# Recognition of a DUF2288 protein by an antibody Fv

A tryptophan on a strand, just after a loop proline, is the landmark of this site on the DUF2288 domain-containing protein from Cellvibrionales. The site also includes helical isoleucines, several lysines and a pair of aspartates. The binder is an antibody Fv, with VH and VL each numbered sequentially rather than by an antibody convention. All structures and verdicts on binding here are computed, and none has been measured.

Target sequence: MDRDELNIQTAKISWKELEIFFAKGSAIYVSSKLDLIDVGLEIFLDNKIKIKQWISDDMVSKVSDYQAEAWTNSDATLWSLVIKPWVLVQPLKVTSFHGENKN

Starting Fv: VH: QVQLLQSGAELVRPGSSVKISCKASGYSLIGHDMHWVKQRPGQGLEWIGQIDPYDGETHYNGNFRDKATLTADKSSSTAYMHLSSLTSEDSAVYFCARSRELVRPFDYWGQGTLVTVSA VL: DIQMTQSPASLSVSVGETVTITCRASENIKNDLIWYQQKQGKSPQLLVYAAEYLADGVPSRFSGSGSGTQYSLKINSLQSEDFGSYYCQHSSSHLSTFGAGTKLEIK

Here is the predicted structure of the unmutated complex.
């Protein structure tokens, strides 16, 4: 498992399609401030120190009911990456009121 | 090969204390939280507490807060559980086990240490 | 604190039968549910994590299922090596709780 393999597996998916993984407790939120592929690698490796740090900083967590409701209401599209048994989901970068989106 | 090797059986008197060791091999001790579990004869599993060997942070089942003390020694790759003020209710097999993150299953267990408290 | 209610407490069955053991959580645990097998005189061994995922090396006759507050472990075509005790567990970052266990005995 390396970055190139994970990068190929990364996709933009609608929250509607991801809701089944949330219902199973398999959906893991990843902050848009982190590199999703780096988080995927560290979860695959079970890197306790990194994982605990991200959880403590509120940058990685199971998707909450509040988050899921918000994404349902907004018809959100998110980056997704599968690290069995998890589906990592990351919000797209926020579009500014100036209409720019750097992704 | 991940292995958790516990210290041998203990026969002790009421009111005394005991310290059980759990030596980790096949992985870095600081890479996983360590847990301790009690099983009285013919009974189920009871979680005692956990320690993060990286920084020494501990969390305990409230029933064991005044009974058990968990420590870890990075240099010897060994976790310890100290049990104080022993009574016959403390006679049990005690296991160490490591966990993974996120769901936190205990994927590897020690062989168990029998503690017998006898007057 | 979350309570885990496991049933039955014991079960007497024959080789080849199908067995279902259940575990009920006092609140929705969102599939954060683990199953262990403990053979007589041995340490527990991980069978299932995240409610439905088999640990490495676990035979496919074992399966986990459930959601919310209700979870089950199923053993199809029971083998002689499957007798022993089974425990469910819910674990959080700061607390872990086991079910009381199910003893599976030869009929």
């Amino acid at each position: 498992m390396d970055r190139d393999e994970l990068n190929i597996q990364t996709a933009k998916i609608s929250w509607k399609e991801l809701e089944i993984f949330f219902a199973k407790g398999s959906a893991i939120y990843v902050s848009s401030k982190l590199d999703l592929i780096d988080v995927g690698l560290e979860i695959f490796l079970d890197n306790k120190i990194k994982i605990k740090q991200w959880i403590s900083d509120d940058m990685v967590s199971k998707v909450s009911d509040y988050q899921a409701e918000a994404w349902t209401n907004s018809d959100a599209t998110l980056w997704s990456l599968v690290i069995k048994p998890w589906v990592l989901v990351q919000p797209l970068k926020v579009t500014s009121f100036h209409g720019e989106n750097k992704n | 090969q991940v292995q958790l090797l516990q210290s041998g059986a203990e026969l002790v008197r009421p009111g005394s204390s005991v310290k059980i060791s759990c030596k980790a091999s096949g992985y870095s001790l600081i890479g996983h939280d360590m847990h301790w579990v009690k099983q009285r004869p013919g009974q189920g599993l009871e979680w005692i507490g956990q320690i993060d060997p990286y920084d020494g942070e501990t969390h305990y089942n409230g029933n064991f807060r005044d009974k058990a003390t968990l420590t870890a020694d990075k240099s010897s790759s060994t976790a310890y559980m100290h049990l104080s003020s022993l009574t016959s209710e403390d006679s049990a097999v005690y296991f160490c086990a490591r966990s993974r993150e996120l769901v936190r299953p205990f994927d590897y267990w020690g062989q168990g240490t029998l503690v017998t408290v006898s007057a | 604190d979350i309570q885990m209610t496991q049933s039955p407490a014991s079960l007497s069955v024959s080789v080849g039968e199908t067995v279902t053991i259940t575990c009920r959580a006092s609140e929705n645990i969102k599939n954060d549910l683990i199953w262990y097998q403990q053979k007589q005189g041995k340490s527990p061994q991980l069978l299932v994590y995240a409610a439905e995922y088999l640990a490495d090396g676990v035979p496919s006759r074992f399966s986990g299922s459930g959601s919310g507050t209700q979870y089950s472990l199923k053993i199809n075509s029971l083998q002689s090596e499957d007798f022993g005790s089974y425990y469910c567990q819910h674990s959080s970052s700061h607390l872990s709780t086991f079910g009381a266990g199910t003893k599976l005995e030869i009929k």

In the starting model, VH Asp33 and Asp52 pair with target Lys48 and Lys52, while CDR-H3 reaches across target Asp46, Ile43, Ile51 and the tryptophan, Trp86. VL meets target Lys24, Asp65, Lys84 and Pro85.

## VH V103T and VL Y53W

VH Val103 in CDR-H3 rests against target Trp86, and VL Tyr53 in CDR-L2 lies over target Lys84 and Pro85. With threonine and tryptophan in their respective places, the modelled interface improves, and this variant becomes the running best.

VH Thr103 touches Pro85 as well as Trp86, and VL Trp53 keeps the tyrosine's partners. A close approach of like charges, VH Arg104 and target Lys52, also disappears. Broader packing and less repulsion could both help, but this variant cannot divide the credit between its mutations.

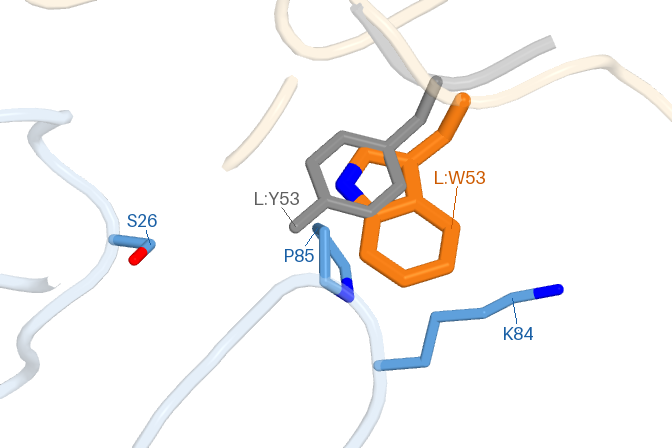
VL Y53W beside target Ser26, Lys84 and Pro85, with the old side chain gray, the new one orange and target residues blue. The close-ups each come from a single predicted structure, whose polar contacts are dashed; the text counts only contacts that most of the models share.

## VL D32S and Y49V

Serine replaces VL Asp32 of CDR-L1, which forms a salt bridge with target Lys62 in the running best. Valine replaces VL Tyr49, a framework residue against target Pro85. The variant is expected to be a far weaker binder and is dropped.

No reliable bound arrangement emerges. Serine lacks the charge and valine the broad ring, so either loss could be responsible.

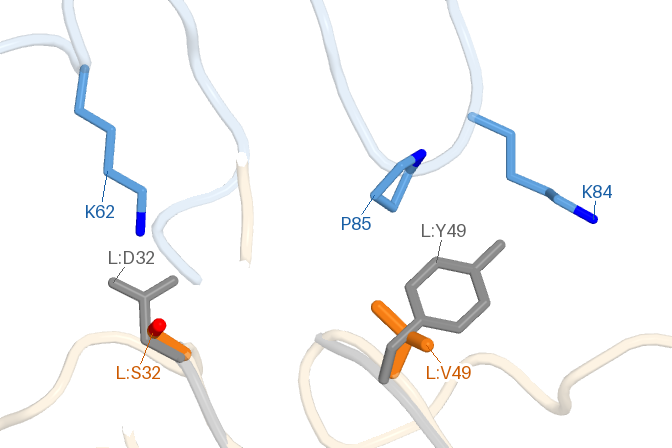
VL Y49V and D32S, overlaid on the earlier design's pose, with target Lys62, Lys84 and Pro85.

## VH D33Y

VH Asp33 in CDR-H1 forms salt bridges with target Lys48 and Lys52. Changing it to tyrosine is predicted to diminish binding greatly, so the aspartate stays.

The tyrosine leans on Lys48 but cannot balance its charge, and VH Glu101 loses its backbone hydrogen bond to target Asp46. New salt bridges, from VH Asp55 and Glu57 to Lys52 and from VH Arg100 to Asp46, do not compensate. These helical lysines appear to favor a compact carboxylate at this particular spot.

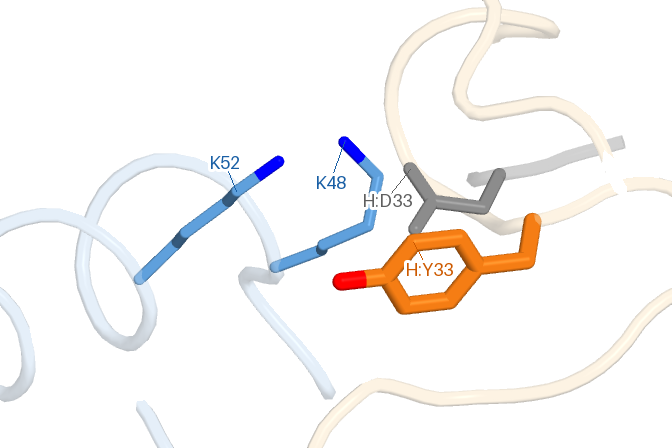
VH D33Y with target Lys48 and Lys52.

## VH L102K and VL Y49W

VH Leu102 in CDR-H3, nestled among target Ile43, Ile51 and Trp86, becomes lysine. VL Tyr49, against target Pro85, becomes tryptophan. The modelled interface deteriorates sharply, and the running best stands.

The Fv can no longer be placed with confidence. A charge in a nonpolar patch is probably costly, though the larger ring might also crowd the proline.

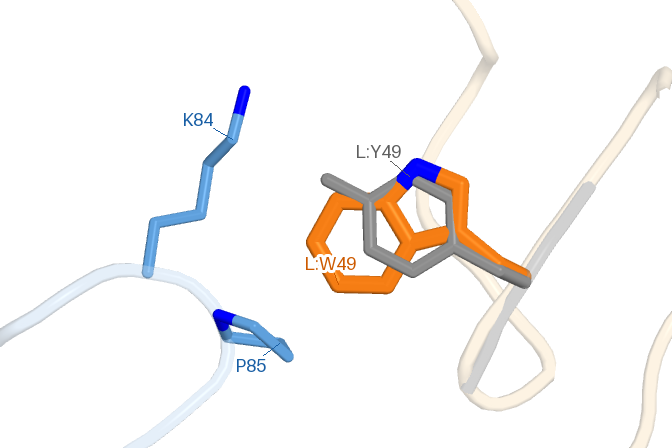
VL Y49W, overlaid on the earlier design's pose, with target Lys84 and Pro85.

## VH R104Y

VH Arg104 in CDR-H3 has no persistent target contact in the running best. With tyrosine here, the Fv is expected to be a stronger binder, and the mutation is carried forward.

The tyrosine makes no lasting contact either, but VH Arg100 gains a salt bridge to target Asp46. The benefit seems indirect, perhaps arising from a better loop shape or less positive charge near a lysine-rich surface.

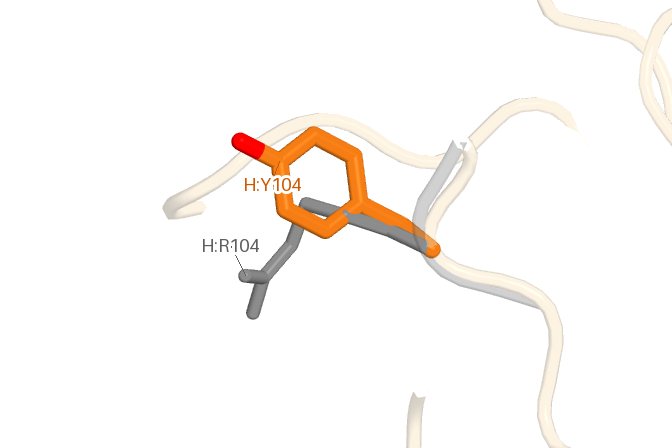
VH R104Y, with no target residue near enough to draw.

## VH H32D and Y54D

Aspartates replace VH His32 in CDR-H1, which grazes target Asp46 and Lys48, and VH Tyr54 in CDR-H2, which covers target Ile49. Together they are predicted to diminish binding severely and are discarded.

The model settles on no dependable pose. One carboxylate may repel Asp46, and the other would be a poor partner for isoleucine. Nearby lysines apparently do not make every added acid welcome.

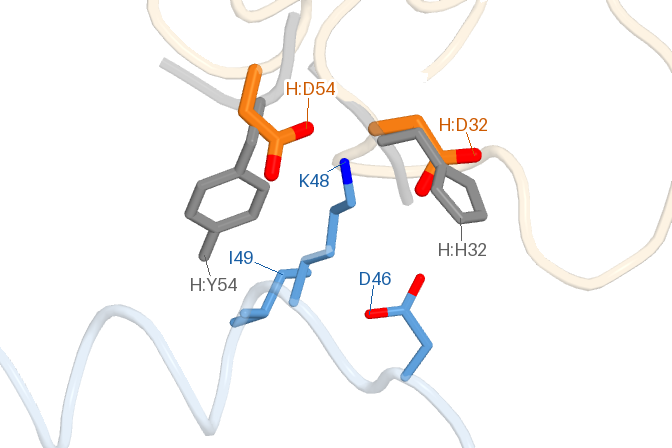
VH H32D and Y54D with target Asp46, Lys48 and Ile49.

## VL W53Y

VL Trp53, lying over target Lys84 and Pro85, reverts to tyrosine. Predicted binding is essentially unchanged, and the running best keeps tryptophan.

Tyrosine touches the same residues, so either ring seems adequate. This suggests that the first variant owes more to VH V103T, although the background now also contains VH Tyr104.

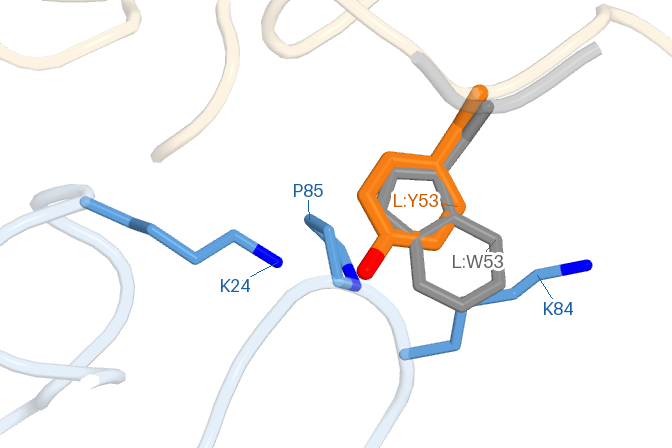
VL W53Y with target Lys24, Lys84 and Pro85.

## VH G31W and T103Y

VH Gly31 in CDR-H1, in glancing contact with target Asp46 and Lys48, becomes tryptophan. VH Thr103, against target Pro85 and Trp86, becomes tyrosine. The result is expected to be a much weaker binder, and neither mutation is kept.

There is no trustworthy complex to inspect. Both mutations put large rings where small residues approach the target, making crowding at either position plausible.

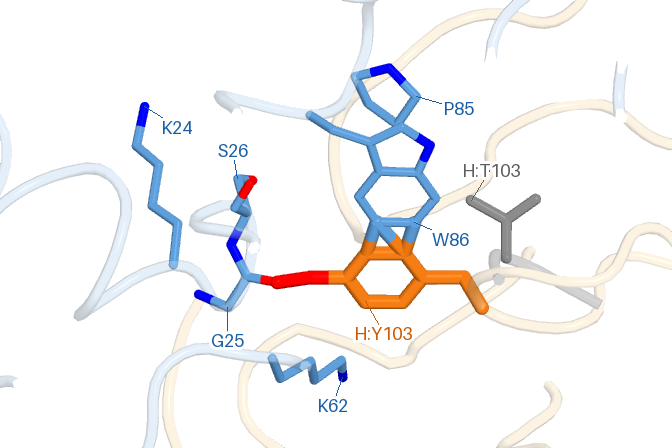
VH T103Y with target Lys24, Gly25, Ser26, Lys62, Pro85 and Trp86.

## VH L102G

Glycine removes the side chain that VH Leu102 sets among target Ile43, Ile51 and Trp86. The modelled interface deteriorates drastically, so leucine remains.

The glycine holds no stable contact, and the Fv adopts a different pose. This single mutation points to the leucine as a hydrophobic anchor, a reading that also fits the earlier variant with lysine here.

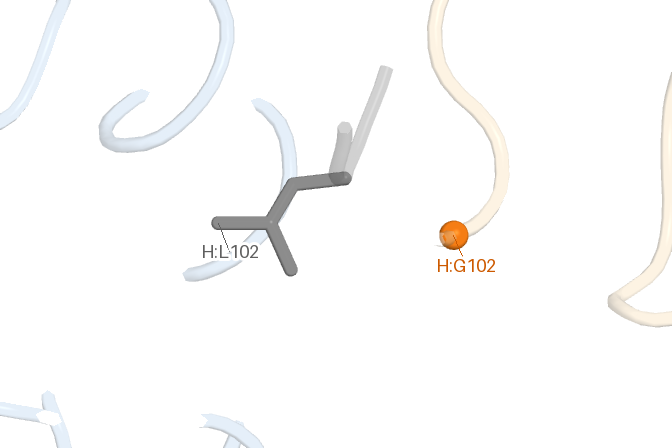
VH L102G, with the earlier binder overlaid on the variant's pose and no target residue near enough to draw.

## VH P105A and VL W53F

Alanine replaces VH Pro105, a CDR-H3 residue with no regular target contact. Phenylalanine replaces VL Trp53 over target Lys84 and Pro85. The pair is predicted to boost binding and joins the running best.

VH Ala105 gains no steady partner, and VL Phe53 covers the same residues as before, so the contacts do not explain the gain. Removing proline might relax the loop, or the smaller ring might fit more neatly.

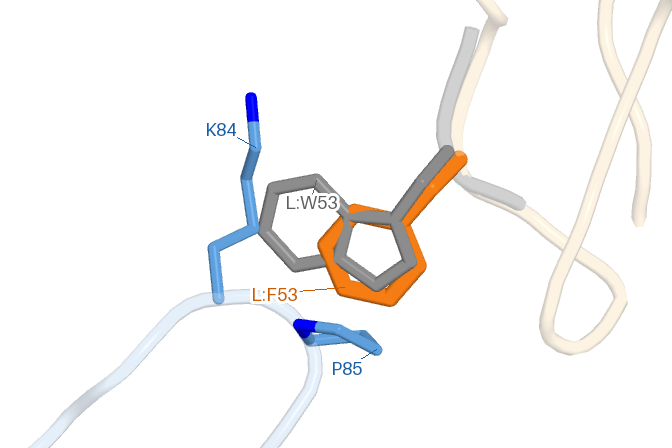
VL W53F with target Lys84 and Pro85.

## VH I30N and R100F

VH Ile30 in CDR-H1, whose backbone hydrogen-bonds to target Lys48, becomes asparagine. VH Arg100 in CDR-H3, which lies against target Asp46 and pairs with its charge, becomes phenylalanine. This variant is expected to be a weaker binder and is set aside.

VH Asn30 preserves the backbone bond. VH Phe100 still touches Asp46 but cannot form a salt bridge, the likelier cause of the decline, though the mutations are not tested separately.

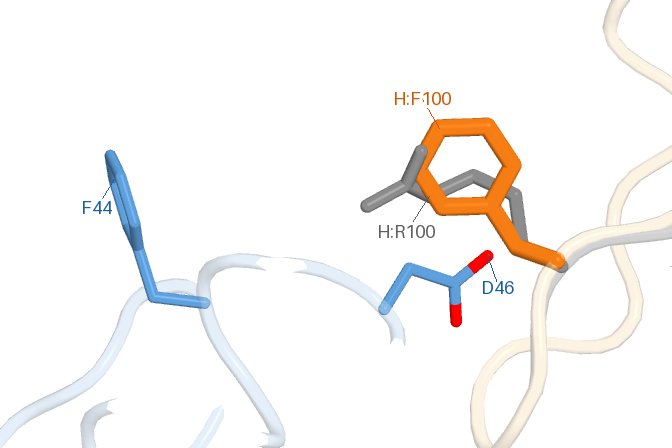
VH R100F with target Phe44 and Asp46.

## VH R100K and VL K30D

Lysine replaces VH Arg100, the partner of target Asp46. Aspartate replaces VL Lys30 in CDR-L1, which touches target Gly25 and forms a salt bridge with target Asp65. The modelled interface is about as good as before, and the running best is unchanged.

VH Lys100 retains both packing and salt bridge, suggesting that either positive side chain serves. VL Asp30 exchanges the old contacts for a backbone hydrogen bond to target Lys62. The bridge to Asp65 therefore looks dispensable, unless the mutations offset each other.

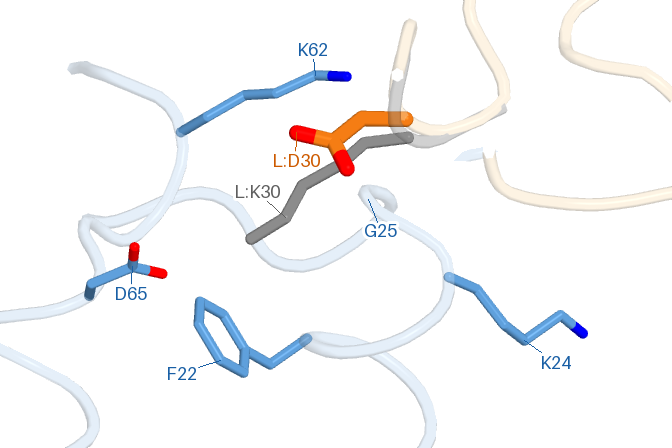
VL K30D with target Phe22, Lys24, Gly25, Lys62 and Asp65.

## VH G31P and VL N31R

VH Gly31, which skims target Asp46 and Lys48, becomes proline, while VL Asn31 in CDR-L1, against target Lys24, becomes arginine. The combination is predicted to diminish binding and is not adopted.

VH Pro31 makes a backbone hydrogen bond to Lys48, while VH Ile30 loses its own and meets target Ile49. VL Arg31 stays against Lys24 and hydrogen-bonds to its backbone. These contacts offer no clear explanation, but proline may strain CDR-H1, or arginine may sit uneasily beside a lysine.

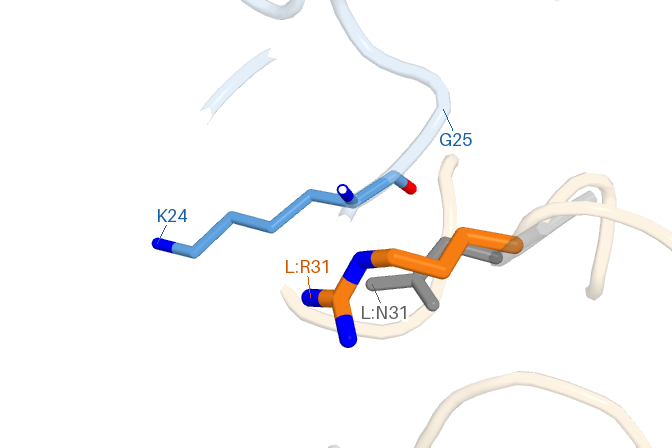
VL N31R with target Lys24 and Gly25.

## VH Y54M

VH Tyr54 covers target Ile49. Methionine in its place leaves predicted binding about level, and tyrosine is retained.

Methionine reaches the same isoleucine. The position seems to need nonpolar surface more than a ring, consistent with the poor showing of the variant that includes aspartate here.

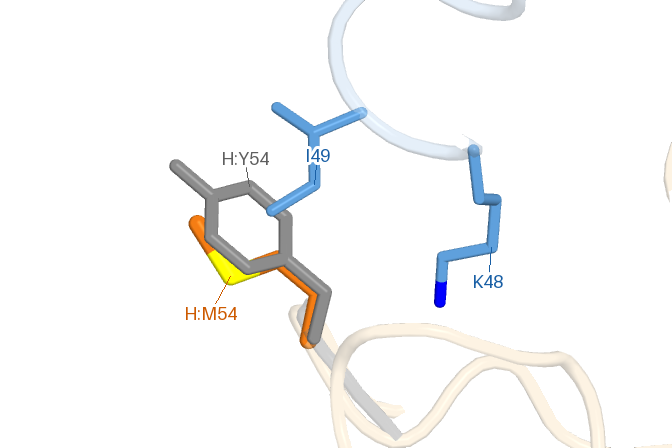
VH Y54M with target Lys48 and Ile49.

## VH R100Y and VL D32Q

Tyrosine replaces VH Arg100, paired with target Asp46, and glutamine replaces VL Asp32, paired with target Lys62. The modelled interface deteriorates, leaving the running best in place.

VH Tyr100 remains against Asp46, and VL Gln32 only brushes Lys62. Neither neutral residue can supply a salt bridge, and either loss may contribute.

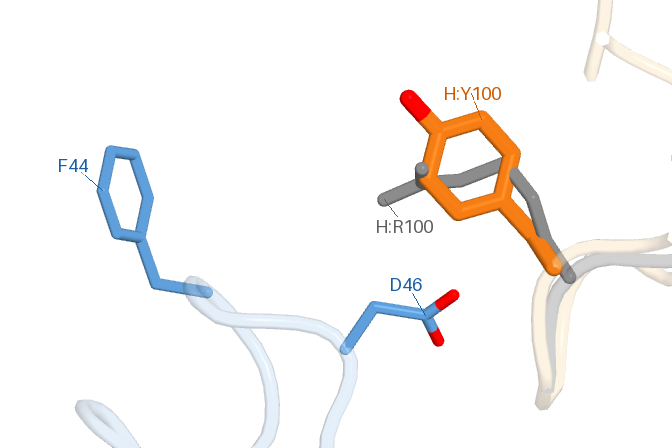
VH R100Y with target Phe44 and Asp46.

## VH G31W and R100D

VH Gly31, lightly touching target Asp46 and Lys48, becomes tryptophan, and VH Arg100, bridged to Asp46, becomes aspartate. The variant is expected to be a far weaker binder and is rejected.

No convincing pose is found. The charge reversal would set acid against acid, but the tryptophan is also suspect, since both variants containing it fare badly.

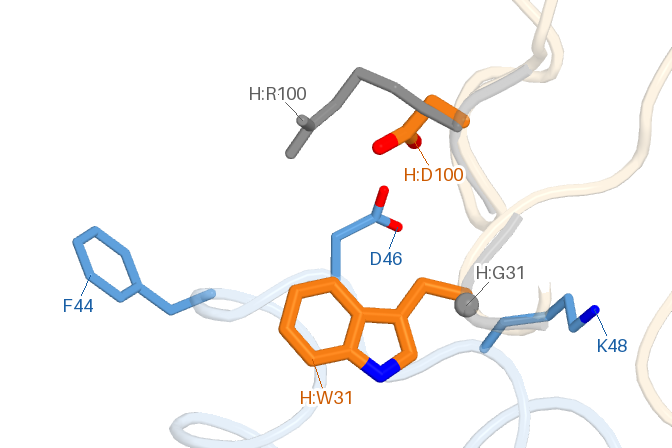
VH G31W and R100D, overlaid on the earlier design's pose, with target Phe44, Asp46 and Lys48.

## The resulting Fv

The overall best carries VH V103T, R104Y and P105A together with VL Y53F. Its interface is predicted with confidence, and it is expected to be a far stronger binder than the starting Fv.

Final Fv: VH: QVQLLQSGAELVRPGSSVKISCKASGYSLIGHDMHWVKQRPGQGLEWIGQIDPYDGETHYNGNFRDKATLTADKSSSTAYMHLSSLTSEDSAVYFCARSRELTYAFDYWGQGTLVTVSA VL: DIQMTQSPASLSVSVGETVTITCRASENIKNDLIWYQQKQGKSPQLLVYAAEFLADGVPSRFSGSGSGTQYSLKINSLQSEDFGSYYCQHSSSHLSTFGAGTKLEIK

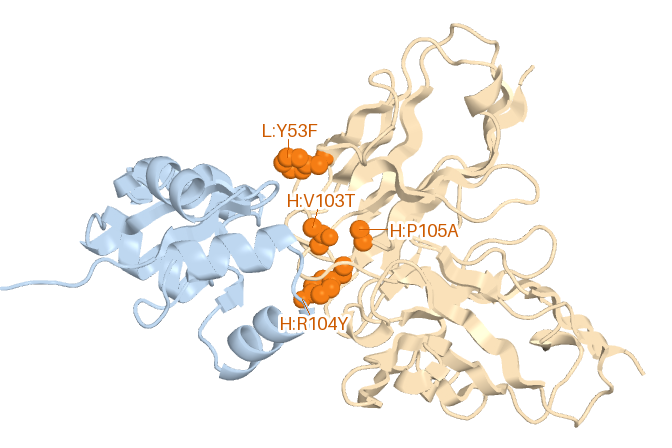
The whole final complex, with the target pale blue, the binder pale orange and side chains that differ from the start as orange spheres.

## What this target wants

The predictions favor a hydrophobic anchor flanked by well-placed charges. Single mutations give the clearest support to VH Leu102, against target Ile43, Ile51 and Trp86, and to VH Asp33, which joins VH Asp52 opposite target Lys48 and Lys52. Paired mutations suggest keeping arginine or lysine at VH 100 for target Asp46, and aspartate at VL 32 for target Lys62.

Around target Lys84, Pro85 and Trp86, the models favor threonine at VH 103, tyrosine at VL 49 and an aromatic ring at VL 53. Target Ile49 accepts tyrosine or methionine at VH 54. Residues without steady contacts matter too: tyrosine is preferred to arginine at VH 104, and the best design has alanine at VH 105.

The predictions argue against removing the leucine anchor or replacing VH Asp33 with a neutral ring. With less certainty, because the mutations come in pairs, they also disfavor a charge at VH 102, bulky rings at VH 31 or 103, acids at VH 32 or 54, and loss of the positive charge at VH 100.